A phenylalanine lay on a strand of the target, a MarR family winged helix-turn-helix transcriptional regulator from Comamonadaceae, amid other nonpolar side chains and flanked by acidic loops. A 65-residue minibinder was modelled against this site. Every structure and every binding effect described here was a computational prediction, with nothing measured.

Target sequence: MAPIDITLILEQAQRRLSRELDRVLSEVGAPAEQWRVLDKLSDESGRPIGELAQQLSMNPPTMTKLIDRMVAAGLVQRIVDDEDSRRVLVFITDAGLVLFGKLSQKATEFHEGLAESLNAREALQLSKLLGHLTNRLN

Starting binder sequence: DKRKLQRIAYRKYKKIRRKILKEGKKKLKKLKNPEARKAQKKKTKKQIREARRAFLAELEKIRQL

Predicted structure:
């Protein structure tokens, strides 16, 4: 019996899920990458652009361009960091919070639909198995 | 100096935010009813949002100096 190519299976699953999530969220008003930025800012504490880039696995120039677009859309605002005058902090606006709520509700509906396709027990088991896999690969 | 004023406004917001979270967490510890806990979390989030609104409004005033 040939071994299961779990790397390929996961790559295919991730690409299809990411594409579908992005399609669904774009219908509400923003692509998934903007949703993920708003999520990181949703506690309203403000965060440096470099931290956002690291947490979302994006290079800093790409993150800066994304933040520029979100500022222009009124979703976030930036200031110079008090403790390091060369760092830029990003804060969510009221418009950003409203959009984040709409996007998060849609994302929840999307993931609940996935759980129904797998039933609740299968979805929980999948989550546990993926967690175990990532822990062993450290 | 606009950057100095922005730093002062941000430090003030951080202090206010920390106080709101600390007080909200203290109240949440005393609540066991799930609906009461949900209501307290919502109240704390509303307080943070109001403080952030005031902070961002102050930043806009500073930018216009």
């Amino acid at each position: 019996m040939a071994p299961i190519d779990i790397t390929l299976i996961l790559e295919q699953a991730q690409r299809r899920l990411s594409r579908e999530l992005d399609r669904v969220l774009s219908e509400v008003g923003a692509p998934a990458e903007q949703w993920r930025v708003l999520d990181k800012l949703s506690d309203e504490s403000g965060r440096p652009i470099g931290e956002l880039a690291q947490q979302l696995s994006m290079n800093p120039p790409t993150m800066t361009k994304l933040i520029d677009r979100m500022v222009a859309a009124g979703l976030v605002q930036r200031i110079v960091d008090d403790e390091d005058s060369r760092r830029v902090l990003v804060f969510i606006t009221d418009a950003g919070l409203v959009l984040f709520g709409k996007l998060s509700q849609k994302a929840t509906e999307f993931h609940e639909g996935l759980a129904e396709s797998l039933n609740a027990r299968e979805a929980l088991q999948l989550s546990k198995l993926l967690g175990h896999l990532t822990n062993r690969l450290n | 100096d606009k950057r100095k004023l922005q730093r002062i406004a941000y430090r003030k917001y951080k202090k206010i935010r920390r106080k709101i979270l600390k007080e909200g967490k203290k109240k949440l510890k005393k609540l066991k009813n799930p609906e009461a806990r949900k209501a307290q979390k919502k109240k704390t989030k509303k307080q943070i949002r109001e403080a952030r609104r005031a902070f961002l409004a102050e930043l806009e005033k500073i930018r216009q100096l």

That phenylalanine was the target's Phe91, and the binder met it with Tyr10 and Tyr13 from helix 1 and Phe55 from helix 2. Binder Leu59 rested on the target's Ile79, and Leu56 on its Thr93. Around them, binder arginines formed salt bridges with the target's Asp43, Glu44, Asp82 and Asp94. Each mutant was made from the best design so far, the baseline, and its mutations were kept only if it outperformed that baseline.

## Mutant 1: R49K/R53K

Model output for R49K/R53K indicated impaired binding to the target. On helix 2, Arg49 had lain against the target's Glu44 and Leu97, and Arg53 had formed a salt bridge with its Asp94. The mutant could not be placed reliably. Lysine keeps the charge but lacks arginine's broad, flat guanidinium group, which may have mattered at either position.

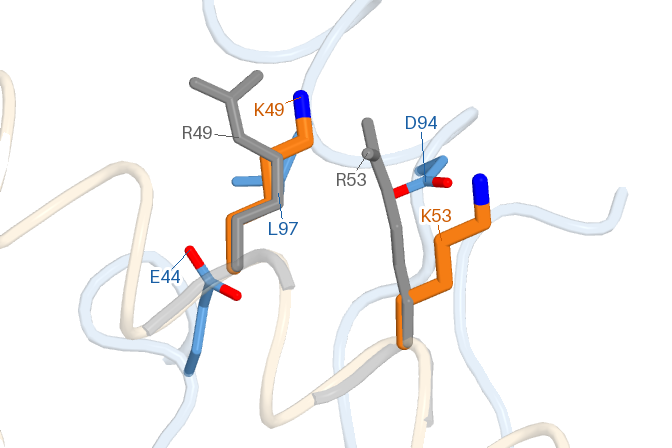
R49K/R53K laid onto the baseline pose near Glu44, Asp94 and Leu97, with old side chains gray, new ones orange and target residues blue. Throughout, dashed lines are the polar contacts of just the one model drawn; a bond that most other predictions lack is treated as absent in the text.

## Mutant 2: E60Q/R63W

Binding-wise, the E60Q/R63W mutant was predicted to be about unchanged. Both helix 2 residues had only grazed the target's Gln77, and neither replacement found a lasting contact, suggesting that they contributed little. Binder Gln6 gained a hydrogen bond to the backbone of target Val80, without evident benefit. The baseline stayed.

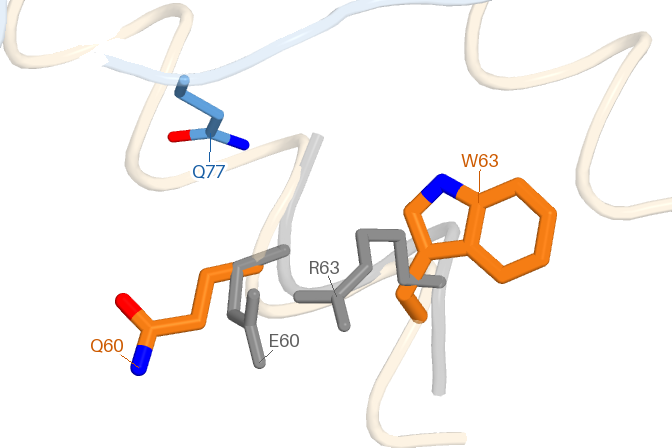
E60Q/R63W beside the target's Gln77.

## Mutant 3: R52L/L59S

With R52L/L59S, the modelled association with the target seemed to deteriorate. Binder Arg52 had bridged the target's Glu44 and Asp94 and touched its Ile92, while Leu59 had covered its Ile79. No dependable pose emerged. Leucine cannot form salt bridges and serine offers little nonpolar surface, so either mutation could have been responsible.

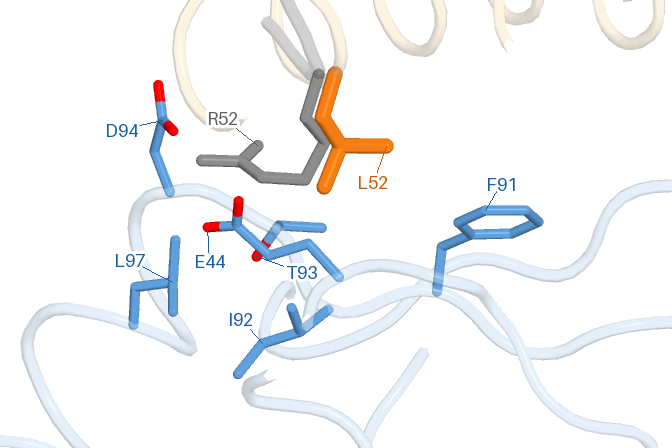
R52L among the target's Glu44, Ile92 and Asp94.

## Mutant 4: K14H/R49L

K14H/R49L probably impaired binding severely, according to the prediction. Lys14 on helix 1 had scarcely reached the target's Glu83, whereas Arg49 had rested on its Glu44 and Leu97. The mutant's placement was uncertain. Arg49 was the likelier loss, given its closer involvement, but both mutations removed positive charge near an acidic surface.

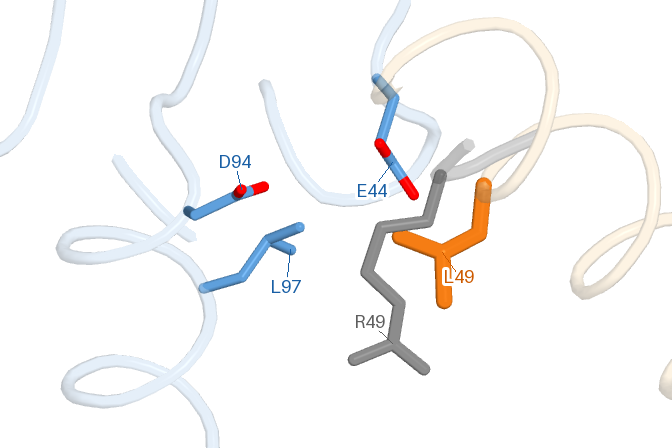
R49L near the target's Glu44, Asp94 and Leu97.

## Mutant 5: R53H

Model output for R53H pointed to greatly impaired binding. Binder Arg53 had lain against the target's Asp94 and paired with its charge, and with histidine there was no trustworthy pose. Histidine is shorter and mostly neutral, so this single mutation suggested that the position needed arginine's reach and charge.

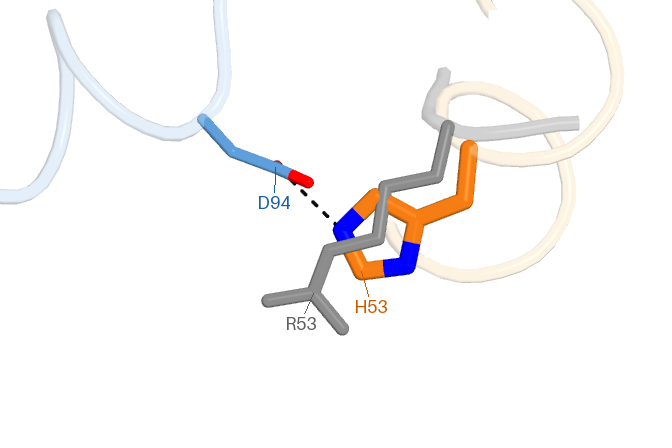
R53H beside the target's Asp94.

## Mutant 6: R17Y

Binding-wise, the R17Y mutant was computed to be much improved. On helix 1, Arg17 had made a salt bridge with the target's Asp43, hydrogen-bonded to that residue's backbone and touched Ser45. Tyrosine gave up the salt bridge, kept the backbone bond and lay along the loop from Asp43 through Glu44 to Ser45. A rigid ring covering the loop apparently served better than a flexible, charged chain. R17Y entered the baseline.

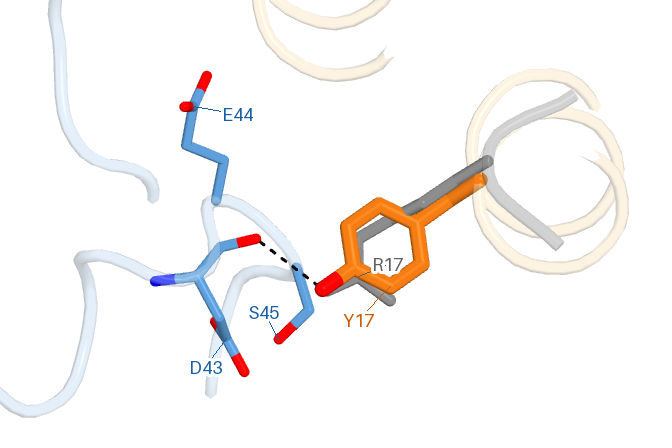
R17Y against the target's Asp43, Glu44 and Ser45.

## Mutant 7: L56E

With L56E, the predicted association seemed to weaken. Leu56 on helix 2 had rested on the target's Thr93. Glutamate instead contacted its Gln77 and hydrogen-bonded to it, while binder Arg52 lost touch with target Ile92. The new bond evidently did not compensate for placing a negative charge where a nonpolar side chain had been.

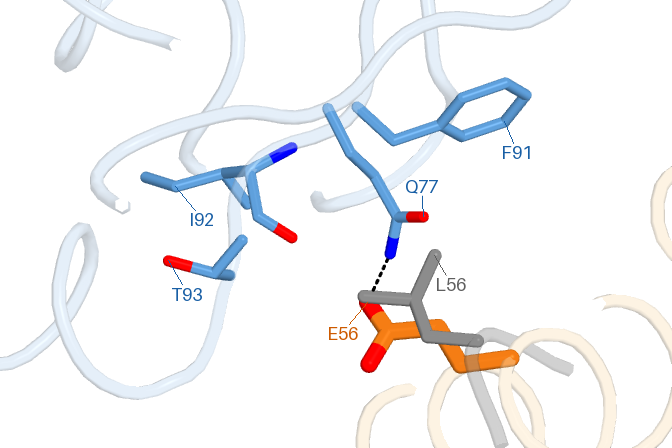
L56E near the target's Gln77, Phe91, Ile92 and Thr93.

## Mutant 8: R7W/L56F

R7W/L56F probably improved binding, by the model's account. On helix 1, Arg7 had touched only the target's Asp82, whereas tryptophan spread over Ile79, Val80, Asp81, Asp82 and Leu89. Binder Phe56 kept leucine's contact with target Thr93 and added Gln77, Phe91 and Ile92. Binder Lys4 also reached Asp82, though Arg52 left Ile92.

Both rings plausibly helped by covering more of the strands, but their contributions could not be separated. Both joined R17Y in the baseline.

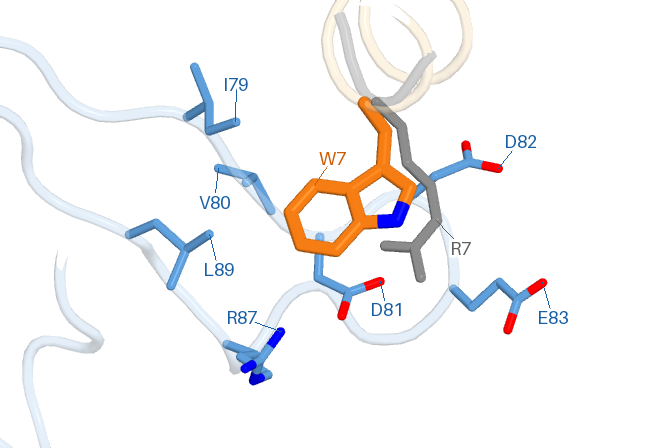
R7W over the target's Ile79, Val80, Asp81, Asp82 and Leu89.

## Mutant 9: Y10L/F55V

Model output for Y10L/F55V showed strongly impaired binding. Binder Tyr10 had covered the target's Ile79, Leu89 and Phe91, but leucine retained only Phe91 and picked up Asp81. Val55 lost the contact that Phe55 had made with Phe91, and binder Trp7 slipped off Ile79. The smaller side chains probably left the center underfilled, despite a new salt bridge from binder Lys14 to Asp81.

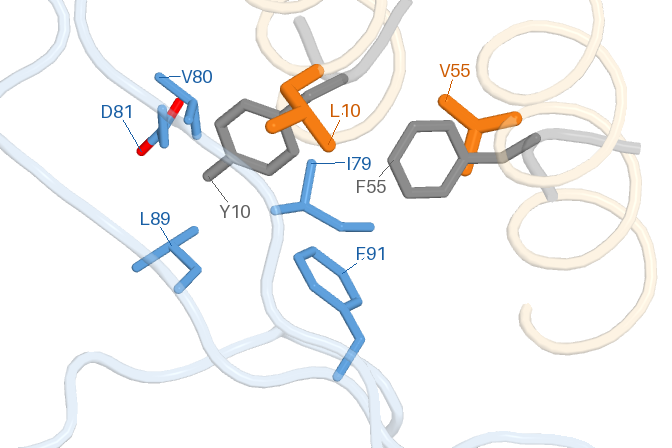
Y10L/F55V facing the target's Ile79, Asp81, Leu89 and Phe91.

## Mutant 10: Y10N/Y13Q

Binding-wise, the Y10N/Y13Q mutant was expected to be far poorer. Both binder tyrosines had leaned on the target's Phe91, and Tyr13 had also hydrogen-bonded to the backbone of its Glu44. No convincing pose remained. Amides can form hydrogen bonds, but presumably could not replace the rings over this nonpolar patch.

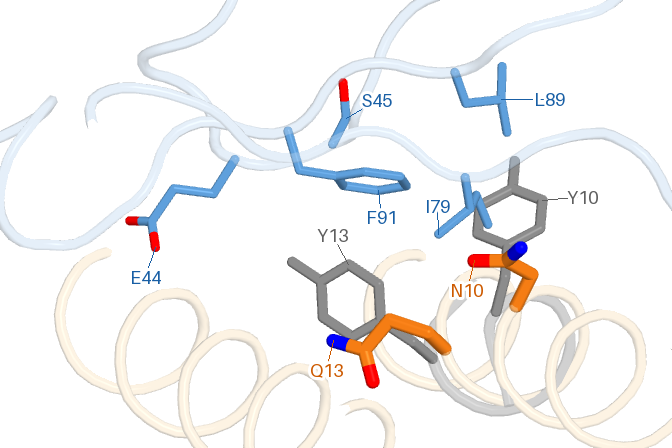
Y10N/Y13Q laid onto the baseline pose near the target's Glu44, Ile79, Leu89 and Phe91.

## Mutant 11: Y10E

With Y10E, the computed association seemed to deteriorate sharply. The binder adopted a different pose, in which Glu10 merely brushed the target's Val80 and the tyrosine's contacts with Ile79, Leu89 and Phe91 were gone. Burying a carboxylate on nonpolar residues is costly, which may explain the move. This mutant isolated the importance of position 10.

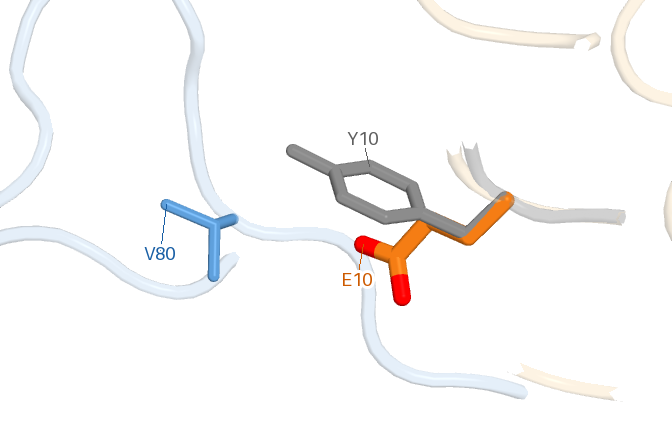
Y10E near the target's Val80, with the old binder laid onto the new pose.

## Mutant 12: R52M/R53E

R52M/R53E probably weakened binding greatly, in the model. Binder Arg52 had paired with the target's Glu44 and Asp94, and Arg53 with Asp94. The mutant had no reliable pose. Methionine removed one positive charge and glutamate reversed the other, likely turning attraction to Asp94 into repulsion.

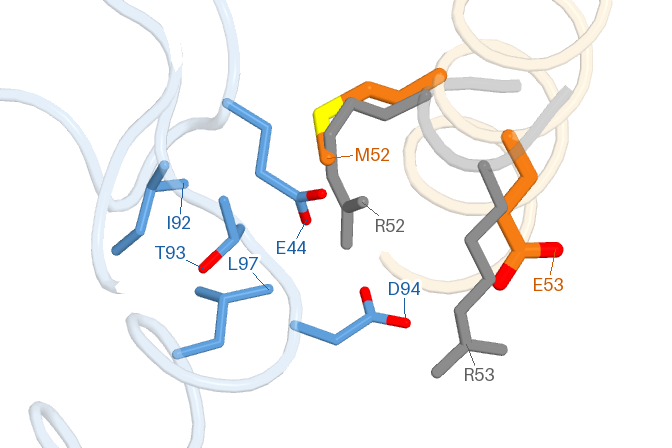
R52M/R53E near the target's Glu44 and Asp94.

## Mutant 13: F55Y

Model output for F55Y indicated much weaker binding. Binder Tyr55 kept the phenylalanine's contact with target Phe91 and added Ile79. On helix 1, Lys14 and Tyr17 gained contacts with the target's Ser45 and Asp43, respectively, but Arg3, Lys4 and Trp7 lost theirs with Val80, Asp82 and Ile79. The added hydroxyl may have crowded a snug, nonpolar spot and disturbed the neighboring helix.

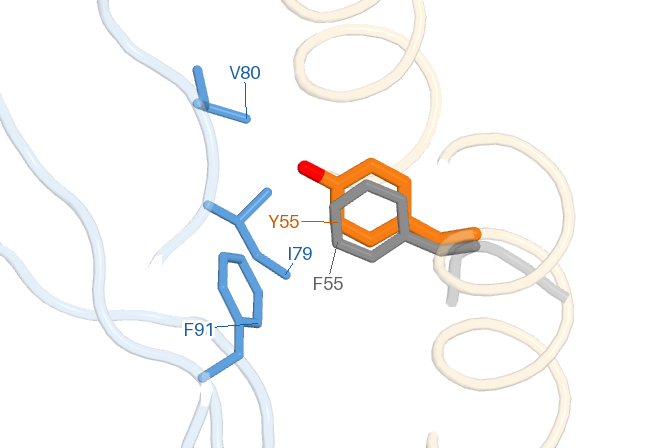
F55Y beside the target's Ile79, Val80 and Phe91.

## Mutant 14: F56R

Binding-wise, the F56R mutant was predicted to be badly impaired. Binder Phe56 had nestled among the target's Gln77, Phe91, Ile92 and Thr93, and with arginine the complex could not be modelled with confidence. Taken with L56E, this suggested that neither charge suited the position, even with acidic target residues nearby.

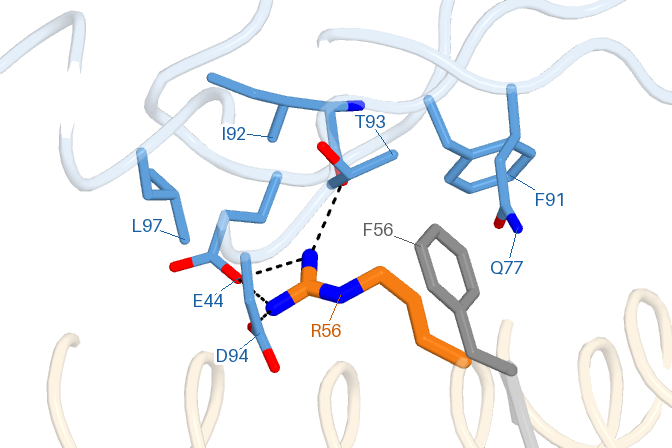
F56R among the target's Gln77, Phe91, Ile92 and Thr93.

## Mutant 15: F55W

With F55W, the modelled association seemed to worsen considerably. Binder Trp55 touched the target's Ile79 as well as Phe91, but binder Tyr10 lost Ile79 and Tyr13 lost Phe91. The larger ring apparently gained surface at its neighbors' expense. With the valine and tyrosine mutants, this pointed to a space best fitted by phenylalanine.

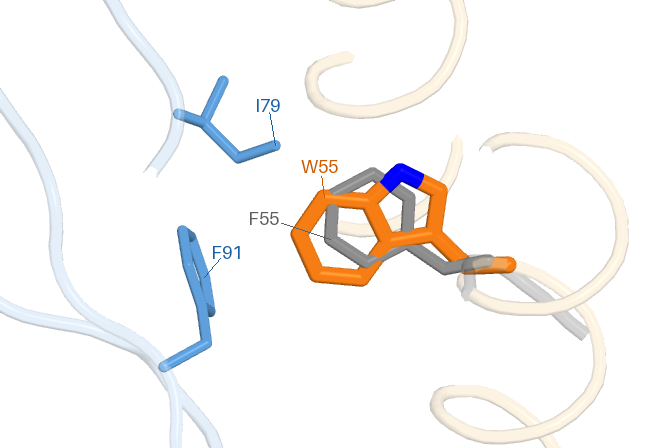
F55W against the target's Ile79 and Phe91.

## Mutant 16: R53K/L59H

R53K/L59H probably impaired binding heavily, as computed. Binder Lys53 preserved the salt bridge to the target's Asp94, and His59 still touched its Ile79. However, binder Trp7 and Tyr10 both left Ile79 as Phe55 gained it, and Arg3 left target Val80. The more polar histidine may have unsettled this cluster, although a cost from the lysine could not be excluded.

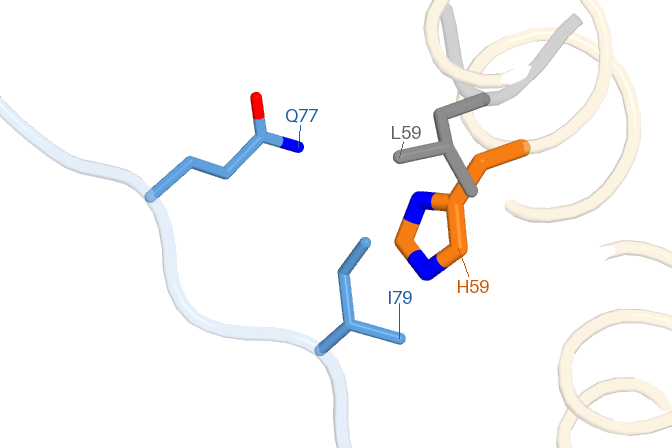
L59H beside the target's Gln77 and Ile79.

## Mutant 17: Q6F/Y10E

Model output for Q6F/Y10E showed severely impaired binding. Gln6 on helix 1 had only skimmed the target's Ile79, and neither Phe6 nor Glu10 held a stable contact. The pose shifted, taking binder Trp7 off the target's Ile79, Val80 and Asp81. Y10E alone had been very damaging, and a ring at position 6 did not rescue it.

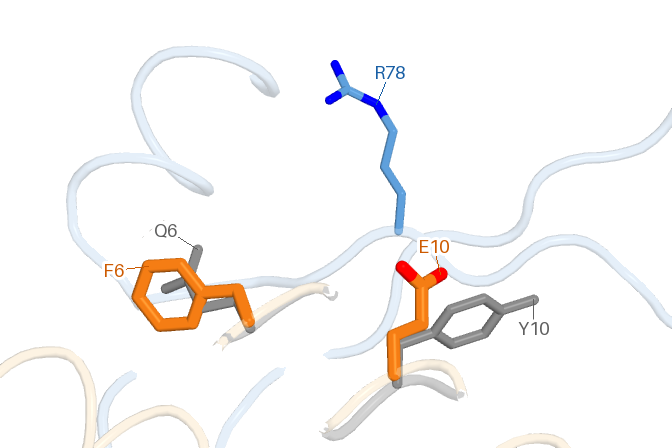
Q6F/Y10E near the target's Arg78, with the old binder laid onto the new pose.

## Mutant 18: R3Q/Q6F

Binding-wise, the R3Q/Q6F mutant was expected to be poorer. Binder Gln3 touched the target's Val80 as arginine had, and Phe6 came hardly within reach of its Ile79, like the glutamine before it. Binder Trp7 lost Val80. These modest changes did not clearly explain the decline, though less positive charge near the acidic loop may have contributed.

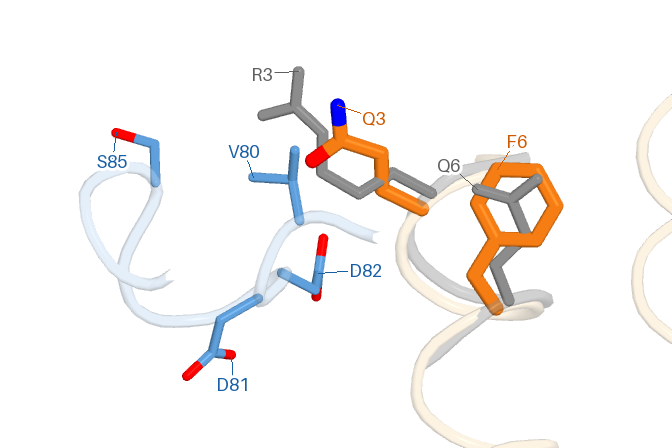
R3Q/Q6F near the target's Val80, Asp81, Asp82 and Ser85.

## Mutant 19: F56Y

With F56Y, the predicted association seemed to deteriorate markedly. Binder Tyr56 stayed on the target's Gln77, Phe91 and Thr93, but exchanged packing against Ile92 for a hydrogen bond to its backbone. Binder Lys14 gained a bond to the backbone of target Ser45, and Arg3 lost Val80. Burying the hydroxyl may have been costly, but the contacts did not account for so large a drop.

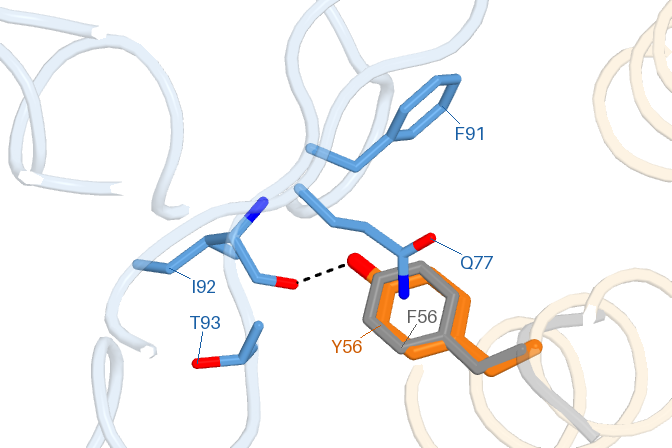
F56Y among the target's Gln77, Phe91, Ile92 and Thr93.

## The final design and its site

The best design was mutant 8, carrying R7W/R17Y/L56F. It had a confidently modelled interface and far better predicted binding than the start.

Final binder sequence: DKRKLQWIAYRKYKKIYRKILKEGKKKLKKLKNPEARKAQKKKTKKQIREARRAFFAELEKIRQL

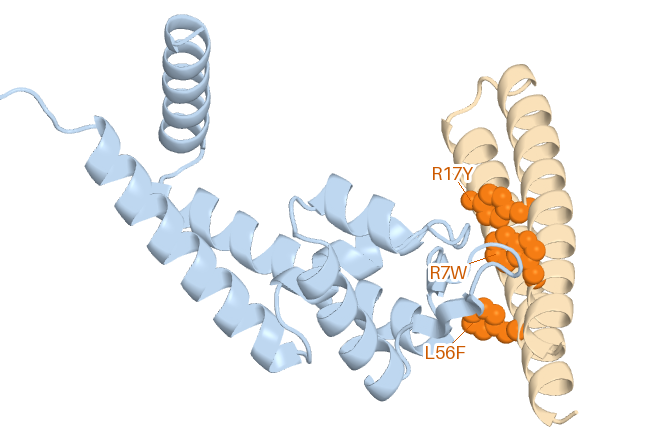
The final complex, with the target pale blue, the binder pale orange and the side chains changed by R7W/R17Y/L56F as orange spheres.

The predictions favored closely fitted aromatic cover for the target's Ile79, Leu89 and Phe91. On the binder, this meant tyrosine at position 10 and phenylalanine at 55 and 56, supported by Trp7, Tyr13 and Leu59, although those last residues were only changed alongside others. Against the target's Asp43 to Ser45 loop, they favored tyrosine at binder position 17, which combined packing with a backbone hydrogen bond.

At the target's Glu44 and Asp94, the predictions favored keeping binder arginines at 49, 52 and 53, with the most direct evidence for Arg53. Positions 60 and 63 tolerated the changes tried. The things to avoid were charge at 10 or 56, smaller side chains in the aromatic center, a hydroxyl on either phenylalanine and extra bulk at 55. A new contact often brought no predicted gain when it came at the cost of existing packing.